User: The target is the CoA-binding domain protein from Aminomonas paucivorans: MTFEDIVRKWVCVPSRVALVGASPREDRPVSGIQAYLQARGFTVYPVNPAYRGASLGGVPCLGGLEDLPGPVDLVVLFLSPEKQAEALHQVRRLSPTPVVWFQPGAENPLGAENLRREGVEVVEDCILATHKRLCGKA

The starting nanobody, numbered sequentially, is: QVQLVETGGGLVQPGGSLRLSCTASGFPFSSKILTWYRQAPGKQRELVAVIYPSGNSTNYTDSVRGRFTISRDNTKNMVYLQMNSLKPEDTAVYYCNVYKSKSWGQGTQVTVSS

A model of the two together, with the target as the first chain:
């Protein structure tokens, strides 16, 4: 799928999204993005082993992607690249395989290239900015 | 606009060493991920090495790990690739870039041959 296809299918229409590196701290970009997506009807699963079981944005935070209750359309990474290895390993076990979305600050050029070679759809952009820029005229 | 000038290529025997340099301009250099790619004849351009803006964080494709070292000098807007223990398989045109840029320099030819 092209970037435009992914945006039309999973960003401009509410979808199921895992946020890896979720945080209760309001000064972290992930917290604002969780609130933004939930306000627009997305089903959001915050994921962070440090906050497993805590309520983030009114939903329980999962310890890992293996704890998802069902399929997701997007896995959005907020982790720095050196902290991504386990999440990227877990993503490969999800069925169907979601789009892997790298936020600014989470860029992982070799990780993204390896995922693309495996046939995984990858986006490297800010999901909030993308939604505002490309989904806004409705 | 992104501008990139690669230098330091040449002909070297197997087991030899080369140091590639790249001068970069047209973007906020110190805040960007910098990369080296290579393209052998008839092959797609492949990512070889990555250096992150936060200092000492680097990564390498498996075929060069332990032999190649990427480094940066943010005061001179330079990125480097030290290539040791060169093999014939390393023969390619080498390109530096800022990650996700669609602008490419001319590259610098590295040829490893006896």
């Amino acid at each position: 799928m092209t970037f435009e296809d992914i945006v039309r299918k999973w960003v401009c229409v509410p979808s199921r999204v895992a946020l890896v590196g979720a945080s209760p701290r309001e000064d972290r970009p992930v917290s604002g993005i969780q609130a933004y997506l939930q306000a627009r009807g997305f089903t959001v699963y915050p994921v962070n082993p440090a906050y497993r079981g805590a309520s983030l944005g009114g939903v329980p935070c999962l310890g890992g992607l293996e704890d998802l209750p069902g399929p997701v359309d997007l896995v959005v990474l907020f982790l720095s690249p050196e902290k991504q290895a386990e999440a990227l390993h877990q993503v490969r076990r999800l069925s169907p395989t979601p789009v892997v979305w790298f936020q600014p600050g989470a860029e992982n050029p070799l990780g993204a290239e390896n995922l693309r070679r495996e046939g995984v759809e990858v986006v490297e952009d800010c999901i909030l900015a993308t939604h505002k820029r490309l989904c806004g005229k409705a | 606009q992104v501008q990139l000038v690669e230098t330091g290529g040449g002909l070297v025997q197997p087991g030899g060493s080369l140091r590639l340099s790249c001068t970069a301009s047209g973007f906020p250099f110190s805040s960007k991920i910098l990369t080296w790619y290579r393209q052998a004849p008839g092959k797609q351009r492949e990512l070889v090495a990555v250096i992150y803006p936060s200092g000492n964080s680097t990564n390498y494709t498996d075929s060069v790990r332990g032999r190649f070292t990427i480094s940066r000098d943010n005061t001179k807007n330079m990125v480097y690739l030290q290539m040791n223990s060169l093999k014939p398989e390393d023969t390619a045109v080498y390109y530096c870039n800022v990650y996700k840029s669609k602008s490419w320099g001319q590259g610098t030819q590295v040829t490893v041959s006896s």

Expert: All structures and binding effects here are computed, not measured, and may be mistaken.

User: Should I prioritize the binder mutations Tyr99Phe + Lys100Arg?

Expert: No, predicted binding falls sharply. In the binder's CDR3, Tyr99 packs against target Pro109 and Glu124 and hydrogen-bonds to Glu124, while Lys100 bonds to that glutamate's backbone. The candidate has no reliable pose, perhaps because phenylalanine lacks tyrosine's hydroxyl.

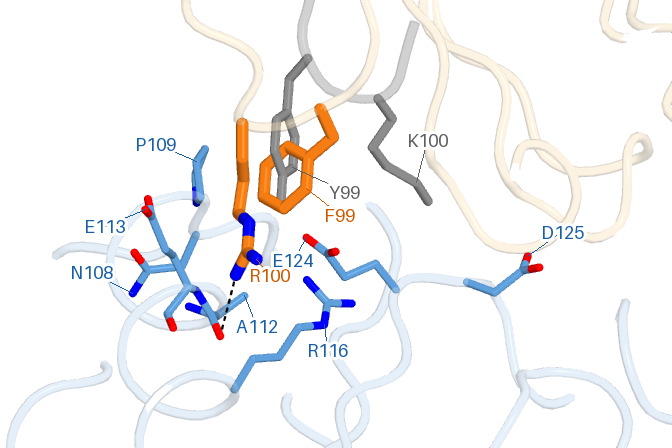
Tyr99Phe + Lys100Arg near target Pro109 and Glu124, with old side chains gray, new ones orange and target residues blue. Only one of the repeated predictions is pictured each time, with dashes for its possible hydrogen bonds; only those that persist from model to model count as bonds in the text.

User: Does Tyr52Gln + Tyr99Asn bind less or more avidly than the reference, our best design so far?

Expert: Far less avidly, as modelled. Tyr52, in CDR2, rests against target Pro81 and Pro109. Aromatic rings stack well on prolines, so replacing both tyrosines with amides may explain why no convincing complex forms.

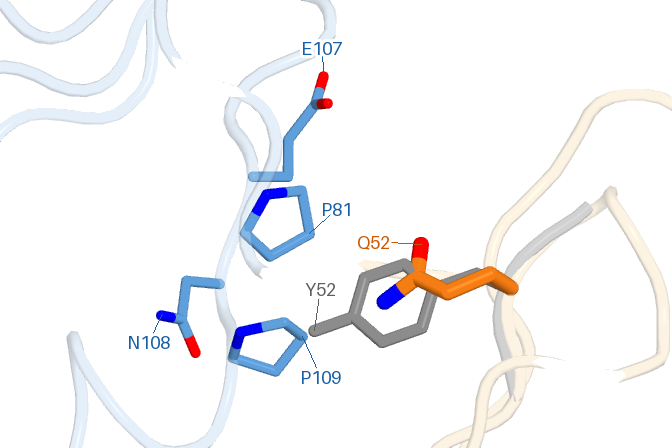
Tyr52Gln, overlaid on the earlier pose, near target Pro81 and Pro109.

User: Lys100Arg + Ser101Asn: keep or toss?

Expert: Toss; predicted binding is much worse, with no dependable pose. Arginine retains the positive charge near target Glu124, and CDR3's Ser101 has no steady contact to lose, so the contacts leave this unexplained.

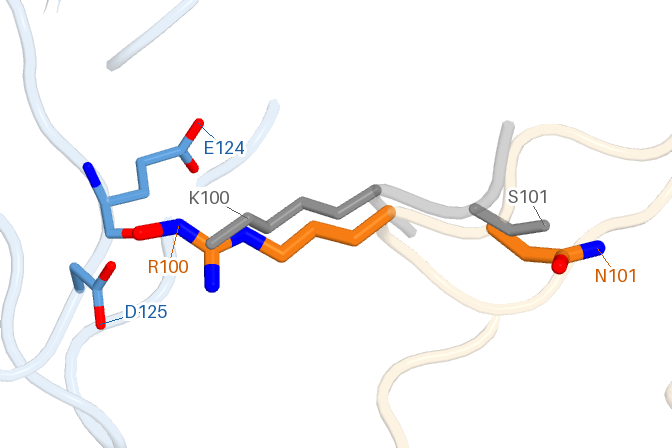
Lys100Arg + Ser101Asn near target Glu124 and Asp125.

User: Is Tyr52Ala + Tyr99Trp worth prioritizing?

Expert: No, expected binding drops steeply and the pose is uncertain. Alanine removes the ring against the target's prolines, while tryptophan is bulkier than Tyr99 and lacks its hydroxyl for Glu124. Either could be responsible.

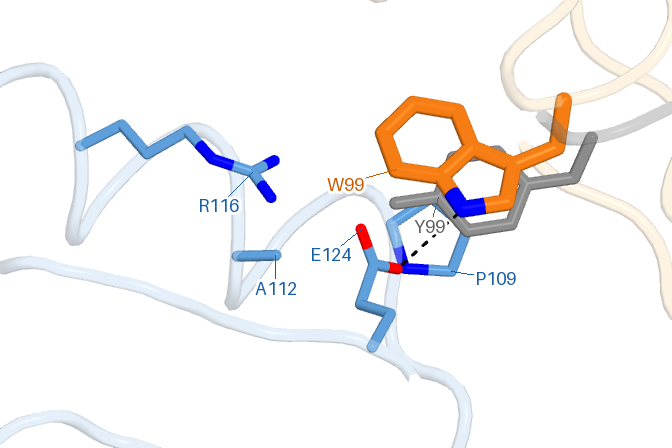
Tyr99Trp near target Pro109 and Glu124.

User: Does Ser54Lys + Lys100Arg bind less or more avidly?

Expert: More avidly, by prediction, so it becomes the reference. Arg100 keeps the bond to target Glu124's backbone and also packs against that residue. CDR2 position 54 makes no steady contact before or after. Since Lys100Arg also appears in two much weaker candidates, it cannot take the credit alone.

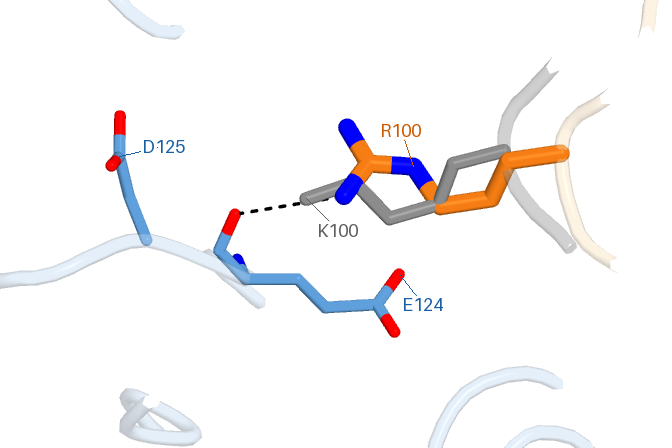
Lys100Arg near target Glu124 and Asp125.

User: Keep or toss Tyr52Leu + Arg100Tyr?

Expert: Toss; computed binding worsens greatly, leaving no trustworthy pose. In the new reference, Tyr52 also hydrogen-bonds to the backbone of target Glu107, which leucine's side chain cannot do. Tyrosine at 100 meanwhile removes a positive charge beside Glu124.

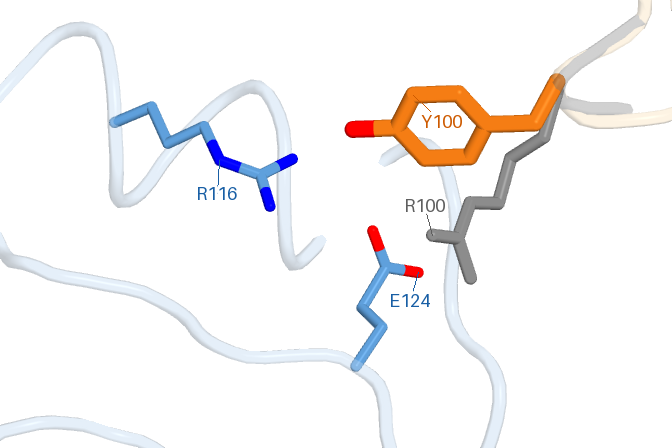
Arg100Tyr, overlaid on the earlier pose, near target Arg116 and Glu124.

User: Should I prioritize Ile33Tyr + Tyr99Ser?

Expert: No, predicted binding is far weaker, without a settled pose. Ile33, in CDR1, packs against target Glu107, where a tyrosine may be too large. Serine retains a hydroxyl at 99 but is probably too short to reach Glu124 or cover Pro109.

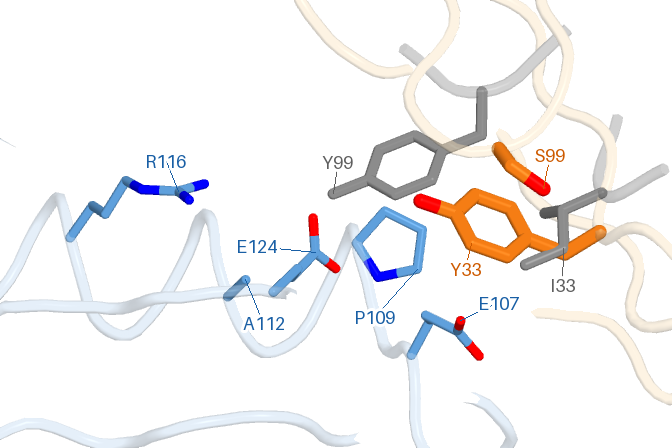
Ile33Tyr + Tyr99Ser near target Glu107, Pro109 and Glu124.

User: Is Ile33Arg + Tyr52Met less or more avid?

Expert: Much less avid in the model, which cannot place it reliably. Arginine could in principle pair with target Glu107, but Ile33's compact packing surface is gone, and methionine offers neither Tyr52's ring nor its hydroxyl.

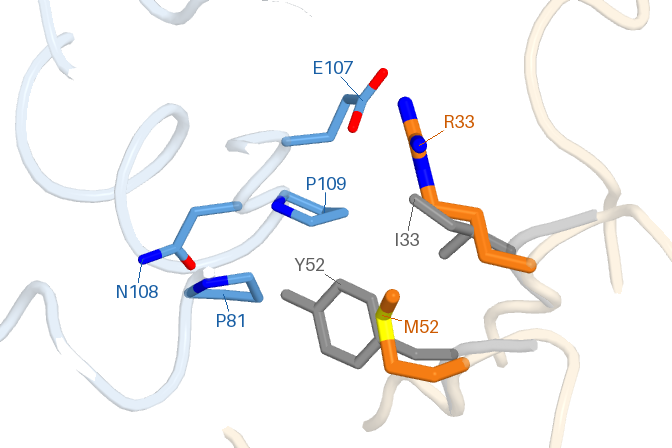
Ile33Arg + Tyr52Met, overlaid on the earlier pose, near target Pro81, Glu107 and Pro109.

User: Val50Pro + Arg100Lys: keep or toss?

Expert: Either; predicted binding is about the same, and the reference stays. Proline at CDR2 position 50 packs against target Pro109 and Leu110 as valine does, though Tyr52 loses its Pro109 contact. Lys100 matches both of arginine's contacts with Glu124, suggesting that either long, positive side chain can serve.

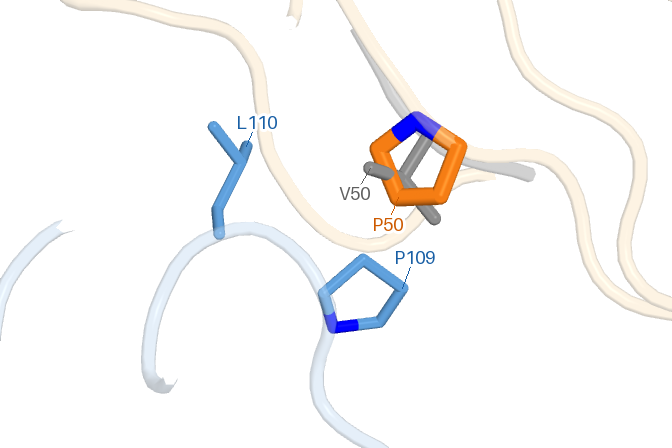
Val50Pro near target Pro109 and Leu110.

User: Does Val50Ala + Tyr99Asp deserve priority?

Expert: No, modelled binding falls a long way, and no clear pose emerges. Alanine offers less surface to target Pro109 and Leu110, and aspartate replaces Glu124's hydrogen-bond partner with a charge likely to repel it.

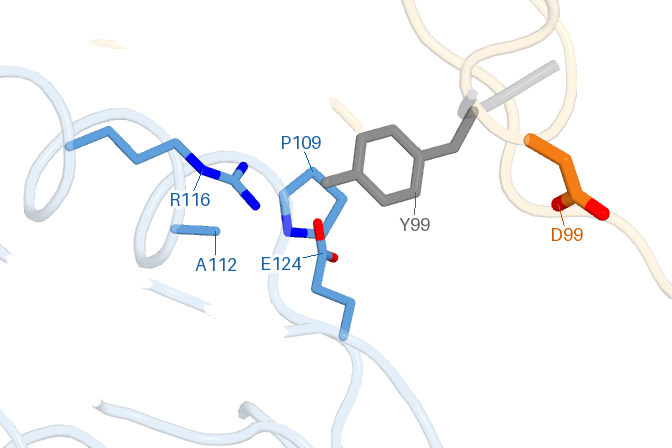
Tyr99Asp, overlaid on the earlier pose, near target Pro109 and Glu124.

User: Does Tyr52His + Tyr99Leu bind less or more avidly?

Expert: Far less avidly, the prediction says, with the pose unresolved. Histidine's smaller ring may not span target Pro81 and Pro109, and leucine's side chain cannot hydrogen-bond to Glu124.

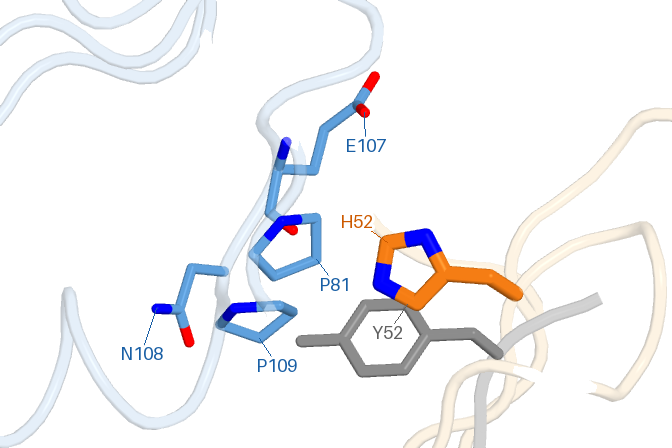
Tyr52His near target Pro81, Glu107 and Pro109.

User: Keep or toss Ser31Ala + Lys32Ser?

Expert: Keep; predicted binding improves, making this the reference. Neither CDR1 position touches the target steadily, before or after. Elsewhere, the binder's framework Leu47 gains a backbone hydrogen bond to target Glu113, so the effect may be indirect, through how the nanobody sits.

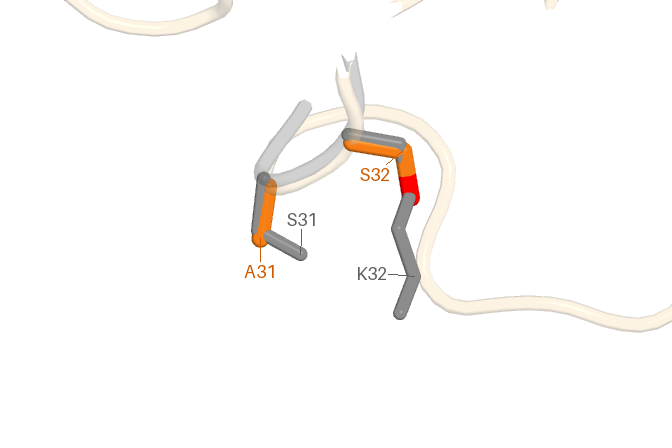
Ser31Ala + Lys32Ser, with no target residue close enough to draw.

User: Should I prioritize Tyr52Arg + Tyr99Arg?

Expert: No, expected binding is far poorer, with no credible pose. Target Glu107 and Glu124 lie nearby, but positive charge apparently cannot substitute for two aromatic rings packed against Pro109.

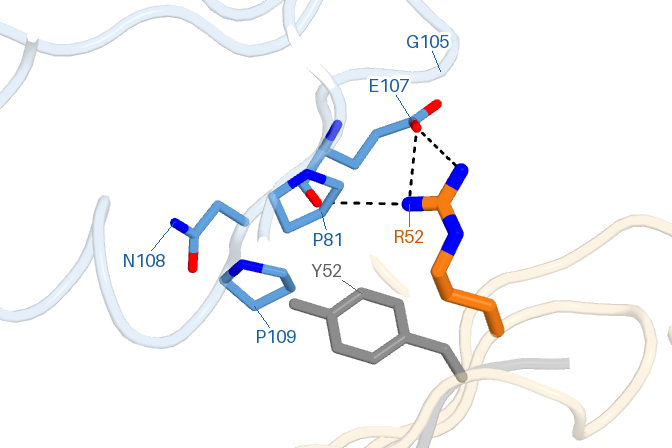
Tyr52Arg near target Pro81, Glu107 and Pro109.

User: Is Ser57Leu + Ser101Asn less or more avid?

Expert: More avid, as computed, and it becomes the reference. Ser57, in CDR2, has no steady contact, whereas leucine just grazes target Pro81 and Glu82. Position 101 still makes no lasting contact. The added nonpolar surface may help, but the contact is light and the two mutations are not separated.

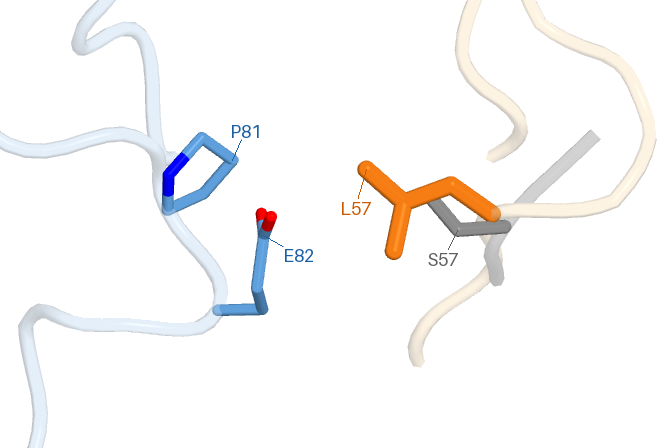
Ser57Leu near target Pro81 and Glu82.

User: Val50Ile + Leu57Asn: keep or toss?

Expert: Toss; predicted binding worsens markedly, and the pose becomes unreliable. Isoleucine's extra carbon may crowd target Pro109 and Leu110, while asparagine gives up leucine's nonpolar surface near Pro81.

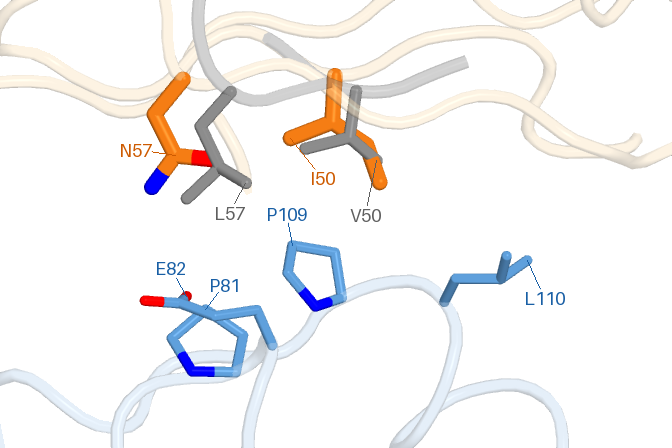
Val50Ile + Leu57Asn near target Pro81, Glu82, Pro109 and Leu110.

User: Should I prioritize Val50Asn + Leu57Phe?

Expert: No, modelled binding falls heavily. Phe57 packs against target Pro81 and Glu82 more fully than leucine does, but Asn50 holds only Pro109 and loses Leu110. A polar amide on this hydrophobic patch plausibly costs more than any gain at 57.

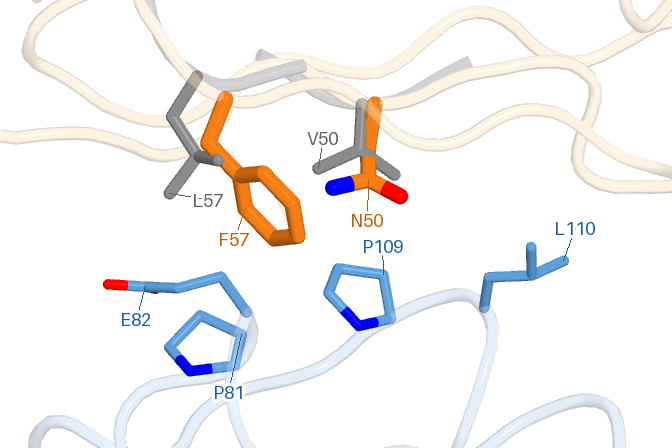
Val50Asn + Leu57Phe near target Pro81, Glu82, Pro109 and Leu110.

User: Which design is best overall, and what does this target want?

Expert: The best carries Ser31Ala + Lys32Ser + Ser54Lys + Ser57Leu + Lys100Arg + Ser101Asn. It has a confidently modelled interface and is predicted to bind far better than the start. Its sequence is: QVQLVETGGGLVQPGGSLRLSCTASGFPFSASILTWYRQAPGKQRELVAVIYPKGNLTNYTDSVRGRFTISRDNTKNMVYLQMNSLKPEDTAVYYCNVYRNKSWGQGTQVTVSS

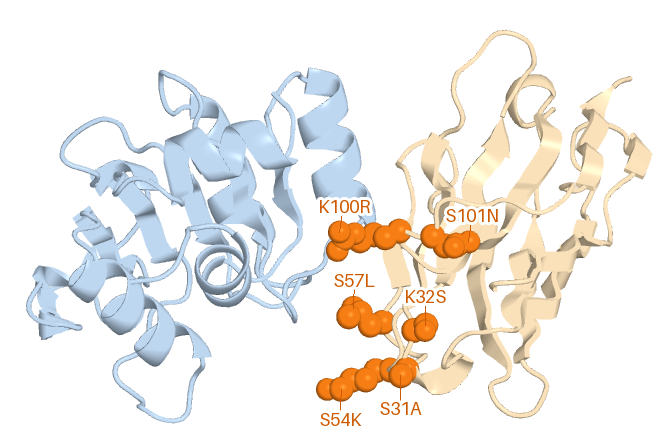
The final complex, with the target pale blue, the binder pale orange and side chains that differ from the start as orange spheres.

The predictions favor covering the target's helical Pro109 and Leu110. Binder Leu47 and Val50 pack against both, and Asn59 against Leu110. Position 50 seems to need a compact, nonpolar side chain, valine or proline; candidates with alanine, isoleucine or asparagine there fare much worse.

They also favor tyrosine at binder positions 52 and 99, each combining a ring against Pro109 with a hydrogen bond, to Glu107's backbone and to Glu124 respectively. Arginine or lysine suits position 100, beside Glu124, and isoleucine suits 33, against Glu107. Leu47's backbone bond to Glu113 and a leucine at 57 near Pro81 accompany improvements.

Avoid replacing either tyrosine: every candidate that does so loses its predicted pose, although each carries two mutations, so individual blame is uncertain. The predicted gains come from candidates that preserve this core and vary its edges.